The target is a STAS/SEC14 domain-containing protein from Paenibacillus, possibly a single domain of it: MSTANVLDKQKRIIEIKWIGLPKPEEVDRLTERVLLLRSEFSSPTFKVLVDMRESLVFSKESQARLVEHQRQLRDSGMSHAAIITQKALTTMQLKRSAREAGNDTESHFENADEALGFLQSQA

The starting design is a 65-residue helical minibinder: MREEELEDMSAQDYLDMLSEEQLKELVAEYSEKAKGMSEEEKEALLFGPEGSREFKRSVYRILQQ

Co-folded model of the target and the binder:
Amino acid sequence: MSTANVLDKQKRIIEIKWIGLPKPEEVDRLTERVLLLRSEFSSPTFKVLVDMRESLVFSKESQARLVEHQRQLRDSGMSHAAIITQKALTTMQLKRSAREAGNDTESHFENADEALGFLQSQA
Amino acid sequence: MREEELEDMSAQDYLDMLSEEQLKELVAEYSEKAKGMSEEEKEALLFGPEGSREFKRSVYRILQQ
């Protein structure tokens, strides 16, 4: 089951872990969860660490919801997203979804510590 | 323009036809293919005209197993 939690309240980092083959309704629930967590921050912006290491790909239906997920997060102040994955197919699918969503906040990493360090260095 | 050249969405439709085990095989195959490639080469691998055709052939082959 995919999860979202506050990873660092002071630096306003939310962690999203996508697991397996997320269904469309799971994507929507994670969106609502992230927006709820984000509402606890007083700042206009927040950052997201996206762990893709335990997911494969998104179905067409789930990818459509993921595009909307990305739009809603951006509209709510997502300034930076750091994506962790070593899978080429997953990386390219995510990059395509980001282009479709008009989401220019993503940076991709194979190393989790590097991804987190990147987010911690941003304002 | 041919419908096949618009097949990025159709390639996604093909992914939906695969089982989880078949997707693991496809993901592993593409990770191997992408070794040593630049980001531009990886994009061409999946979304270029020739890459899109090869992707569908790979999905088709896996479906026949």

The site includes the target's loop residues Leu21 and Leu56 to Ser59, the adjoining Lys60, and a mostly helical stretch from Lys87 to Arg99. It offers nonpolar side chains, exposed backbone and several positive charges. All complexes here are modeled, and all binding outcomes are predictions rather than measurements.

Each variant is built on the baseline, the best design so far, and compared with it. Substitutions are always in the binder.

## Variant 1: positions 12, 15 and 24

On this prediction, Gln12His, Leu15Ile and Lys24Arg leave binding about the same. His12 gives up glutamine's hydrogen bonds to the target's Phe58 backbone and Gln93, but forms one to Gln63. Ile15 packs against target residues 57 to 59, and Arg24 keeps lysine's contact with target Leu56. Gains and losses may cancel, and the baseline stays.

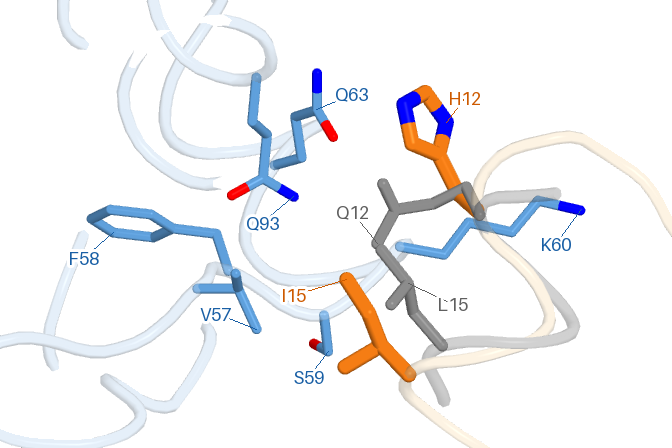
Gln12His and Leu15Ile near target Val57 to Lys60, Gln63 and Gln93, with old side chains gray, new ones orange and target residues blue. In every panel, a dashed line is a polar contact in that particular model; the discussion ignores those that don't recur across predictions.

## Variant 2: positions 26 and 55

The predicted effect of Leu26Trp with Phe55Tyr is unfavorable for binding. Both original residues pack against target Leu89, and the variant has no reliable placement. A bulky indole or an added hydroxyl may fit poorly around that leucine.

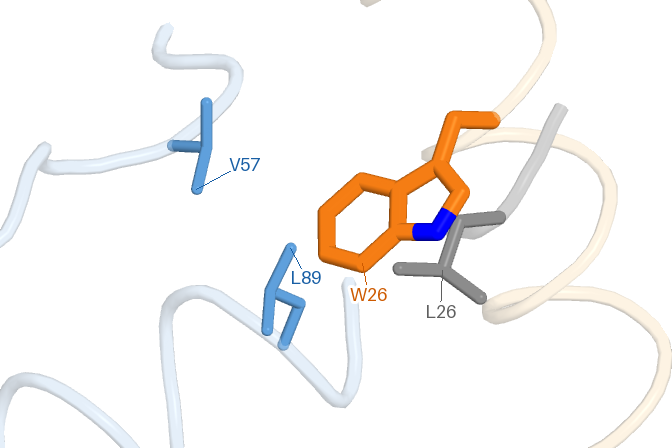
Leu26Trp beside target Val57 and Leu89.

## Variant 3: positions 8 and 24

For Asp8Glu with Lys24Tyr, the computed verdict is a loss. Asp8 lies in a loop without steady target contact, whereas Lys24 rests on target Leu56. The rigid ring at 24 is therefore the likelier problem, though the modeled complex is too uncertain to show it.

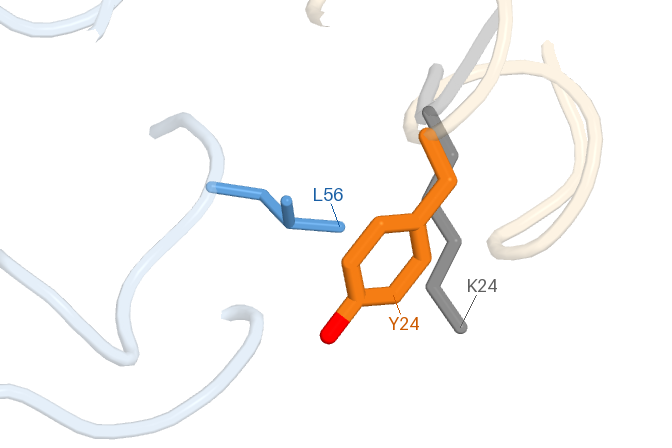
Lys24Tyr beside target Leu56.

## Variant 4: positions 23 and 39

Leu23Ile and Glu39Asp would make little difference to predicted binding. Ile23 keeps leucine's contacts with target Leu21 and Val57 and adds Leu56. The shorter Asp39 loses the salt bridge to target Lys95, so that bridge is either dispensable or offset by the new packing. The baseline is unchanged.

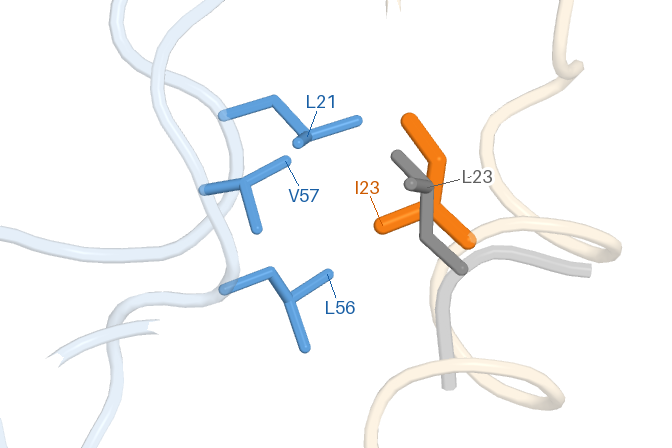
Leu23Ile among target Leu21, Leu56 and Val57.

## Variant 5: positions 12, 15 and 55

Together, Gln12Arg, Leu15Asn and Phe55Ser have a strongly unfavorable predicted effect. No dependable binding arrangement emerges. Arginine brings positive charge near target Lys60, while asparagine and serine replace nonpolar side chains, one of which packed on target Leu89. Any of these could contribute.

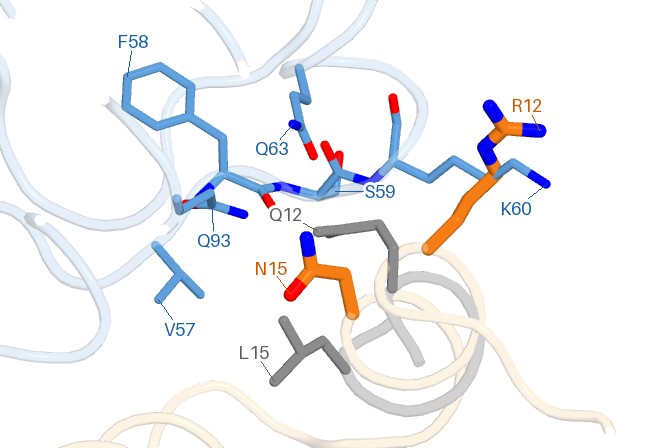
Gln12Arg and Leu15Asn laid onto the baseline pose, near target Val57 to Lys60, Gln63 and Gln93.

## Variant 6: positions 31 and 61

Ser31Glu with Arg61Glu comes out as a predicted gain. In helix 2, Ser31 only grazes target residues 86 to 88, but Glu31 hydrogen bonds to the Ala88 backbone. A carboxylate suits the exposed amide groups at the start of a helix, and binder Tyr30 now packs on Ala88 too. Position 61 makes no steady contact, though its charge reversal may suit this positive site. Both substitutions enter the baseline.

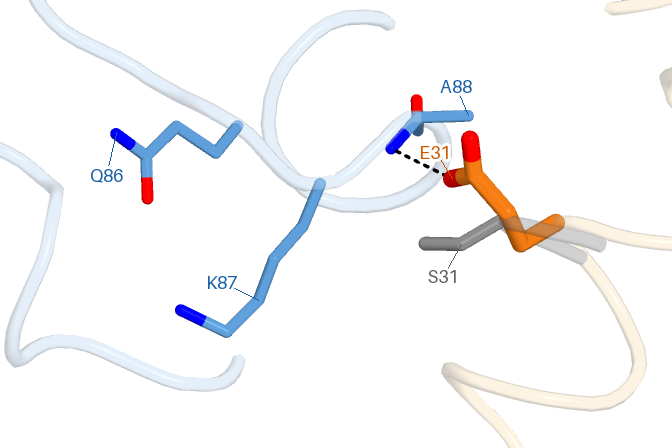
Ser31Glu beside target Gln86, Lys87 and Ala88.

## Variant 7: positions 15, 24 and 55

In the model, Leu15Lys, Lys24Ala and Phe55His would weaken binding. Ala24 still touches target Leu56, but neither Lys15 nor His55 makes steady contact. The binder shifts, losing Gln12's hydrogen bonds to target Gln63 and Gln93 and Asp13's salt bridge to target Lys60. A positive charge at 15 may be what unsettles helix 1.

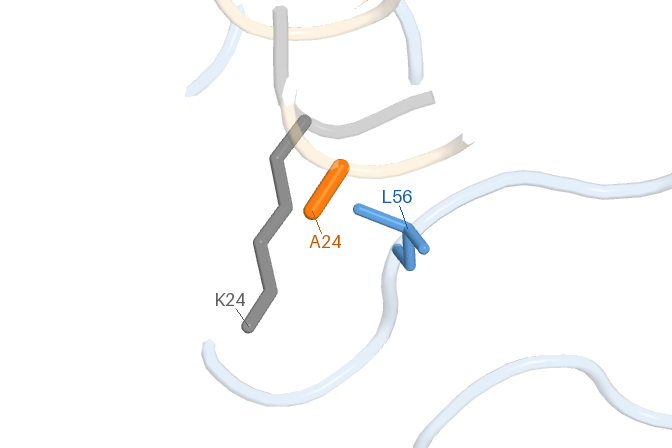
Lys24Ala beside target Leu56.

## Variant 8: positions 24, 31 and 43

The computed effect of Lys24Arg, Glu31Asp and Glu43Asp is unfavorable. Arg24 keeps the contact with target Leu56, and Asp31 keeps the bond to the target's Ala88 backbone. Asp43, however, loses glutamate's salt bridges to target Arg96 and Arg99 and hardly reaches Met92. This suggests that helix 3 needs length here as well as charge.

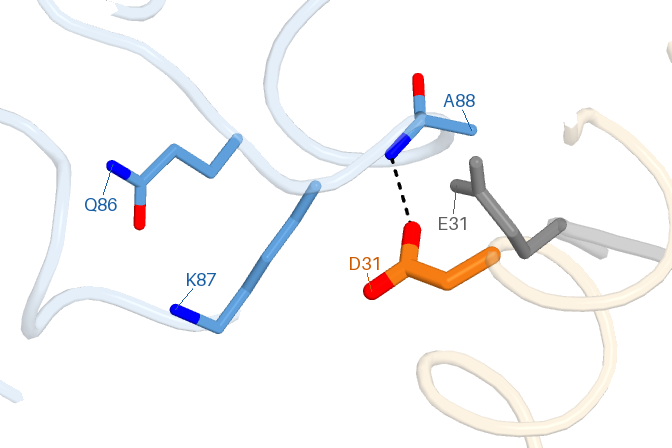
Glu31Asp beside target Gln86, Lys87 and Ala88.

## Variant 9: positions 11 and 31

For Ala11Leu with Glu31Lys, the prediction is a large loss, and the binder cannot be placed with confidence. Ala11 has no steady target contact. Lysine at 31 cannot accept a hydrogen bond from the target's Ala88 backbone and may be repelled by neighboring Lys87, making it the more plausible cause.

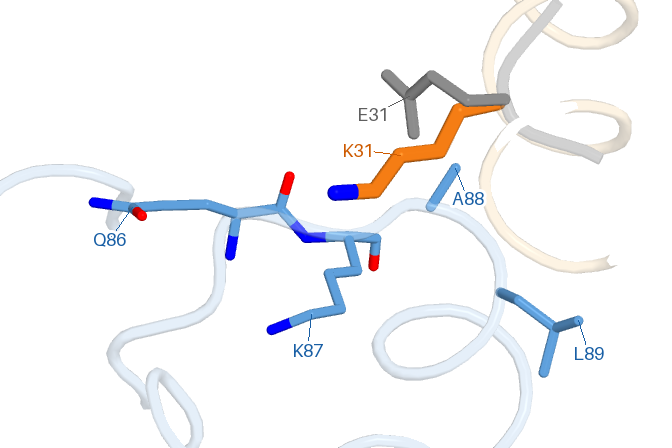
Glu31Lys laid onto the baseline pose, beside target Gln86 to Leu89.

## Variant 10: positions 23 and 30

On this prediction, Leu23Ile and Tyr30Asp make binding much weaker, leaving no trustworthy pose. Ile23 was tolerated in variant 4, so suspicion falls on position 30. Tyrosine covers target Ala88 and Leu89, a nonpolar surface that a small, charged aspartate would match poorly.

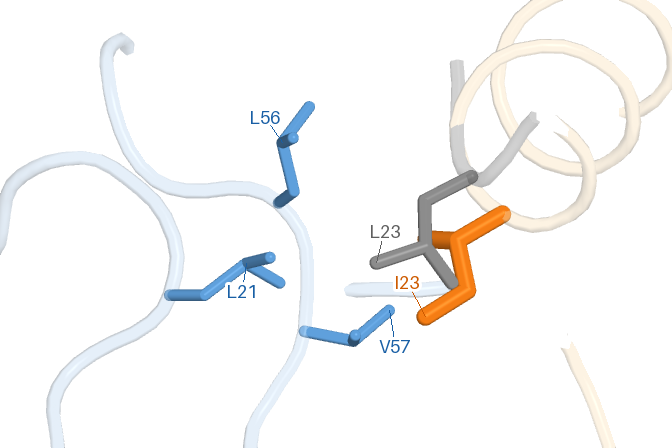
Leu23Ile among target Leu21, Leu56 and Val57.

## Variant 11: positions 24, 30 and 43

The modeled effect of Lys24Met, Tyr30Met and Glu43Tyr is strongly unfavorable. The complex is too uncertain to assign new contacts. Besides altering the side chain against target Leu56, this variant removes the ring over target Ala88 and Leu89 and the charge paired with Arg96 and Arg99. Their separate costs are unknown.

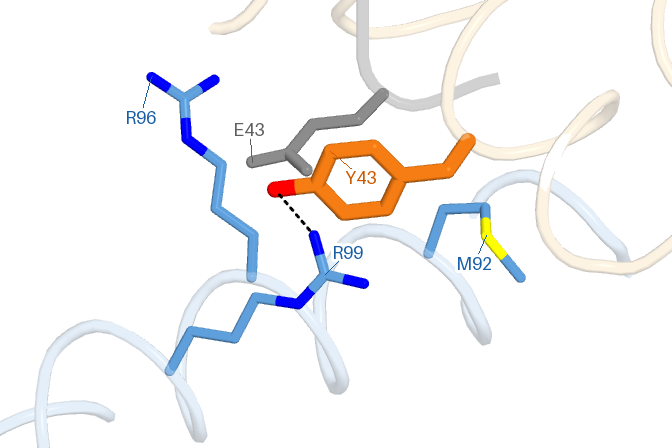
Glu43Tyr near target Met92, Arg96 and Arg99.

## Variant 12: positions 23 and 30

Leu23Met with Tyr30Phe registers as a large predicted loss, again without a settled pose. Both changes preserve the nonpolar character that should suit target Leu21, Leu56 and Val57 at position 23, and Ala88 and Leu89 at position 30. Tyrosine's hydroxyl or leucine's shape may matter, but the baseline contacts do not explain so large a drop.

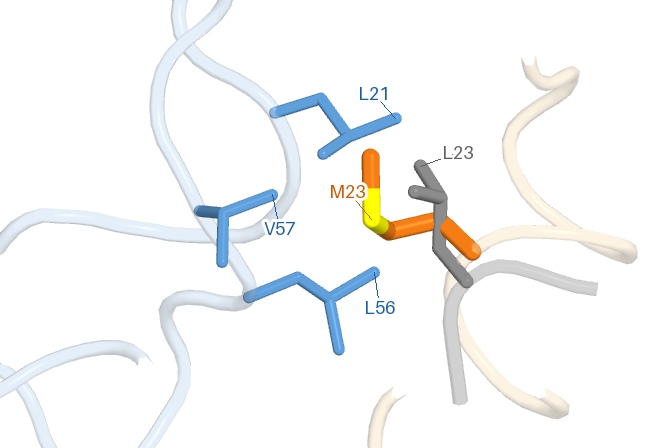
Leu23Met among target Leu21, Leu56 and Val57.

## Variant 13: positions 15 and 39

Leu15Tyr and Glu39Gln would make predicted binding much weaker. Tyr15 packs on target Val57, where leucine only brushed Phe58 and Gln93, and Gln39 replaces the salt bridge to target Lys95 with a hydrogen bond. Elsewhere, Gln12 rearranges, Tyr30 leaves target Ala88 and Glu43 loses target Arg96. Since variant 4 tolerated losing the Lys95 bridge, tyrosine may be disturbing the fit.

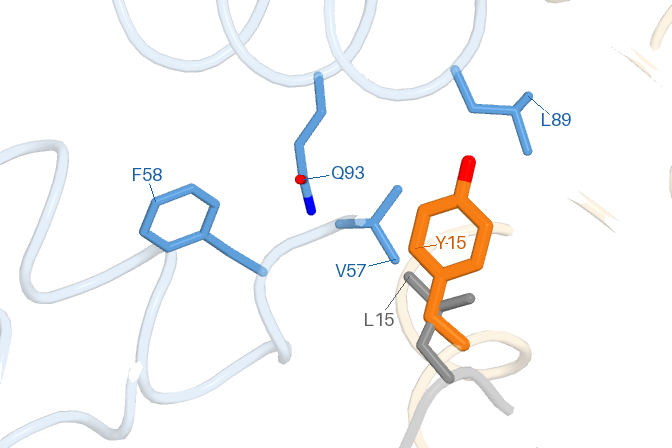
Leu15Tyr near target Val57, Phe58, Leu89 and Gln93.

## Variant 14: positions 16 and 23

The predicted effect of Asp16Glu with Leu23Ile is unfavorable. Glu16 packs on target Ser59 and hydrogen bonds to the Lys60 backbone, both of which aspartate only skimmed. Ile23 keeps leucine's partners, while binder Val27 loses target Leu56. These contacts give no clear reason for the decline.

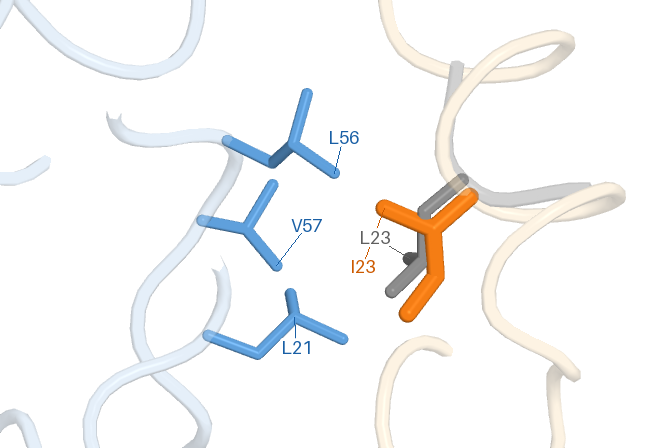
Leu23Ile against target Leu21, Leu56 and Val57.

## Variant 15: positions 16 and 23

For Asp16Met with Leu23Ile, the computed verdict is a large loss, with no credible placement. This differs from variant 14 only at position 16, so methionine fares worse there than glutamate. Its side chain probably lacks the polarity needed beside the target's Ser59 and Lys60 backbone.

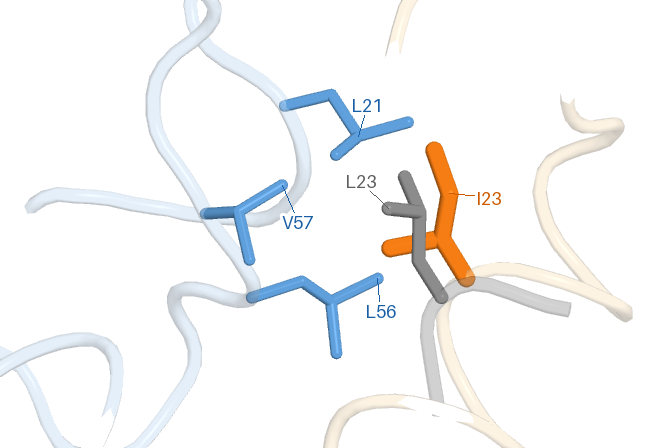
Leu23Ile near target Leu21, Leu56 and Val57.

## Variant 16: positions 15, 23 and 24

On this prediction, Leu15Phe, Leu23Ala and Lys24Ala make binding stronger. Leucine at 15 hardly met the target, but phenylalanine packs against target Val57, Ser59 and Leu89, spanning both sides of the site. Ala23 gives up target Val57 while keeping Leu21 and Leu56, and Ala24 only brushes Leu56. The smaller, helix-favoring alanines may make room for the ring to settle, although no substitution is tested alone. All three are carried forward.

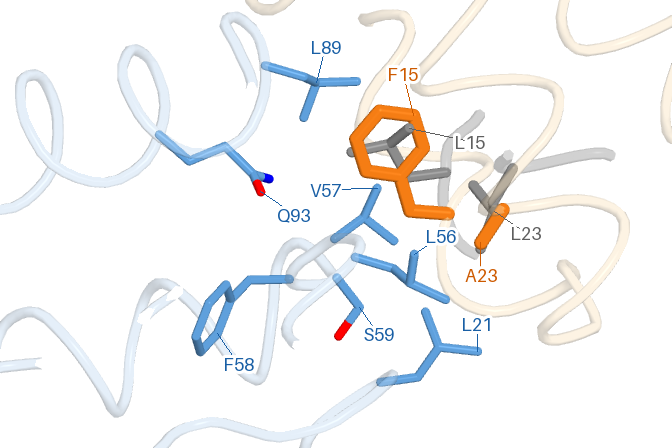
Leu23Ala and Leu15Phe near target Leu21, Leu56 to Ser59, Leu89 and Gln93.

## Variant 17: positions 17 and 42

The modeled effect of Met17Phe with Lys42Gln is favorable. Gln42 packs on target Met92, which lysine scarcely touched in the baseline, and removes a positive charge from the helix facing target Lys95 and Arg99. Position 17 has no steady target contact, so any benefit there is probably indirect. In helix 1, Gln12 regains its hydrogen bond to target Gln93 and Asp16 bonds to the target's Lys60 backbone. This variant becomes the baseline.

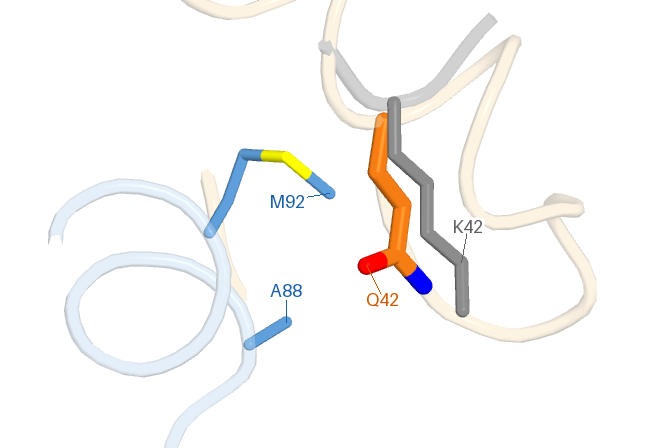
Lys42Gln beside target Ala88 and Met92.

## Variant 18: positions 15, 31 and 43

Phe15Tyr, Glu31Lys and Glu43Leu amount to a large predicted loss. The binder adopts a different pose, with Tyr15 on target Gly20 and Leu21, Lys31 bonded to the Arg53 backbone, and Leu43 on Val57. Removing both glutamates forfeits their bonds to the target's Ala88 and Leu89 backbone and to Arg96 and Arg99, which probably helped to orient the binder.

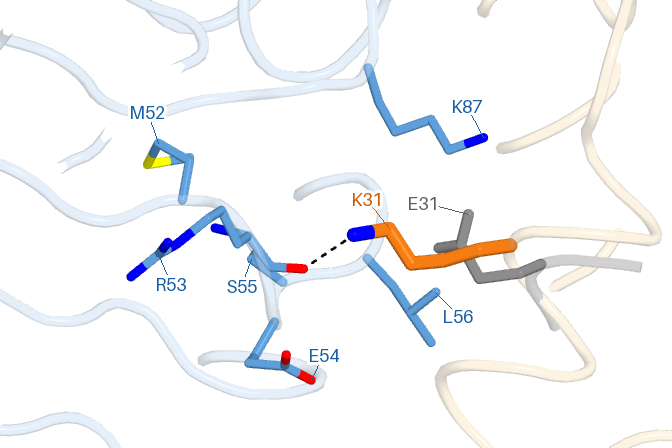
Glu31Lys near target Met52 to Leu56 and Lys87, with the old binder laid onto the new pose.

## Variant 19: positions 12, 15 and 43

In the model, Gln12Glu, Phe15Trp and Glu43Met would weaken binding greatly. Glu12 gains a salt bridge to target Arg96 and a hydrogen bond to Gln63, but loses the Phe58 backbone and Gln93. Trp15 lies on target Ser59 and Gln93 instead of Val57 and Leu89, perhaps because it is too large for phenylalanine's place. Met43 keeps target Met92 but cannot pair with the arginines.

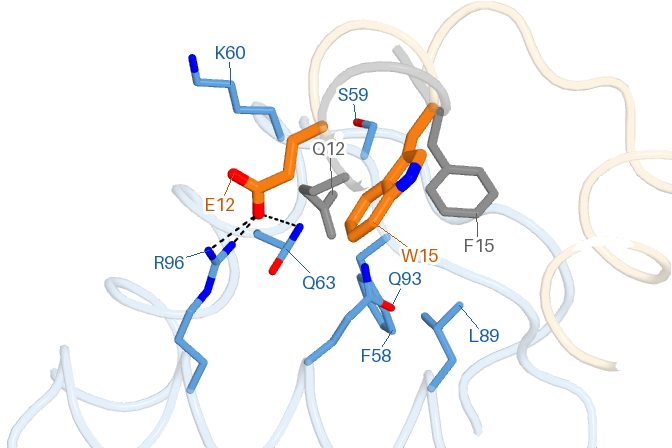
Gln12Glu and Phe15Trp near target Phe58 to Lys60, Gln63, Leu89, Gln93 and Arg96.

## The resulting design

The best design is variant 17: MREEELEDMSAQDYFDFLSEEQAAELVAEYEEKAKGMSEEEQEALLFGPEGSREFKRSVYEILQQ

It carries Leu15Phe, Met17Phe, Leu23Ala, Lys24Ala, Ser31Glu, Lys42Gln and Arg61Glu. Its interface is modeled with confidence, and its predicted binding is far better than that of the starting design.

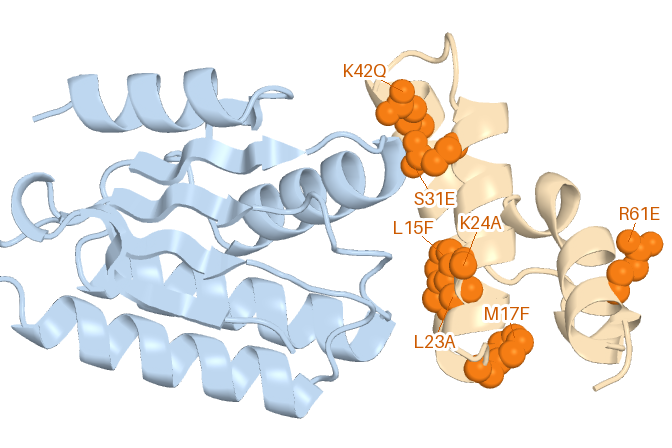
The final complex, with the target pale blue, the binder pale orange and side chains that differ from the start as orange spheres.

## What the target wants

The predictions favor a nonpolar center. Binder Phe15 and Val27 pack on target Val57 and Leu89, Tyr30 and Leu46 also cover Leu89, and Phe47 lies against target Met92 and its neighbors. Alanine suffices at 23 and 24 alongside Phe15.

Around this center, the predictions favor acidic and neutral polar groups. Glu31 meets the target's Ala88 and Leu89 backbone, Glu43 reaches Arg96 and Arg99, and Gln42 rests on Met92. In helix 1, Gln12 bonds to the target's Phe58 backbone and Gln93, while Asp13 and Asp16 engage Lys60. The bridge from Glu39 to target Lys95 appears less essential.

The changes to avoid are lysine at 31, a shorter or uncharged residue at 43, methionine at 16, any of the tested replacements for Tyr30, and lysine, asparagine, tyrosine or tryptophan at 15. All occur in variants predicted to bind more weakly, but each came with other substitutions, so most of these individual lessons remain inferences.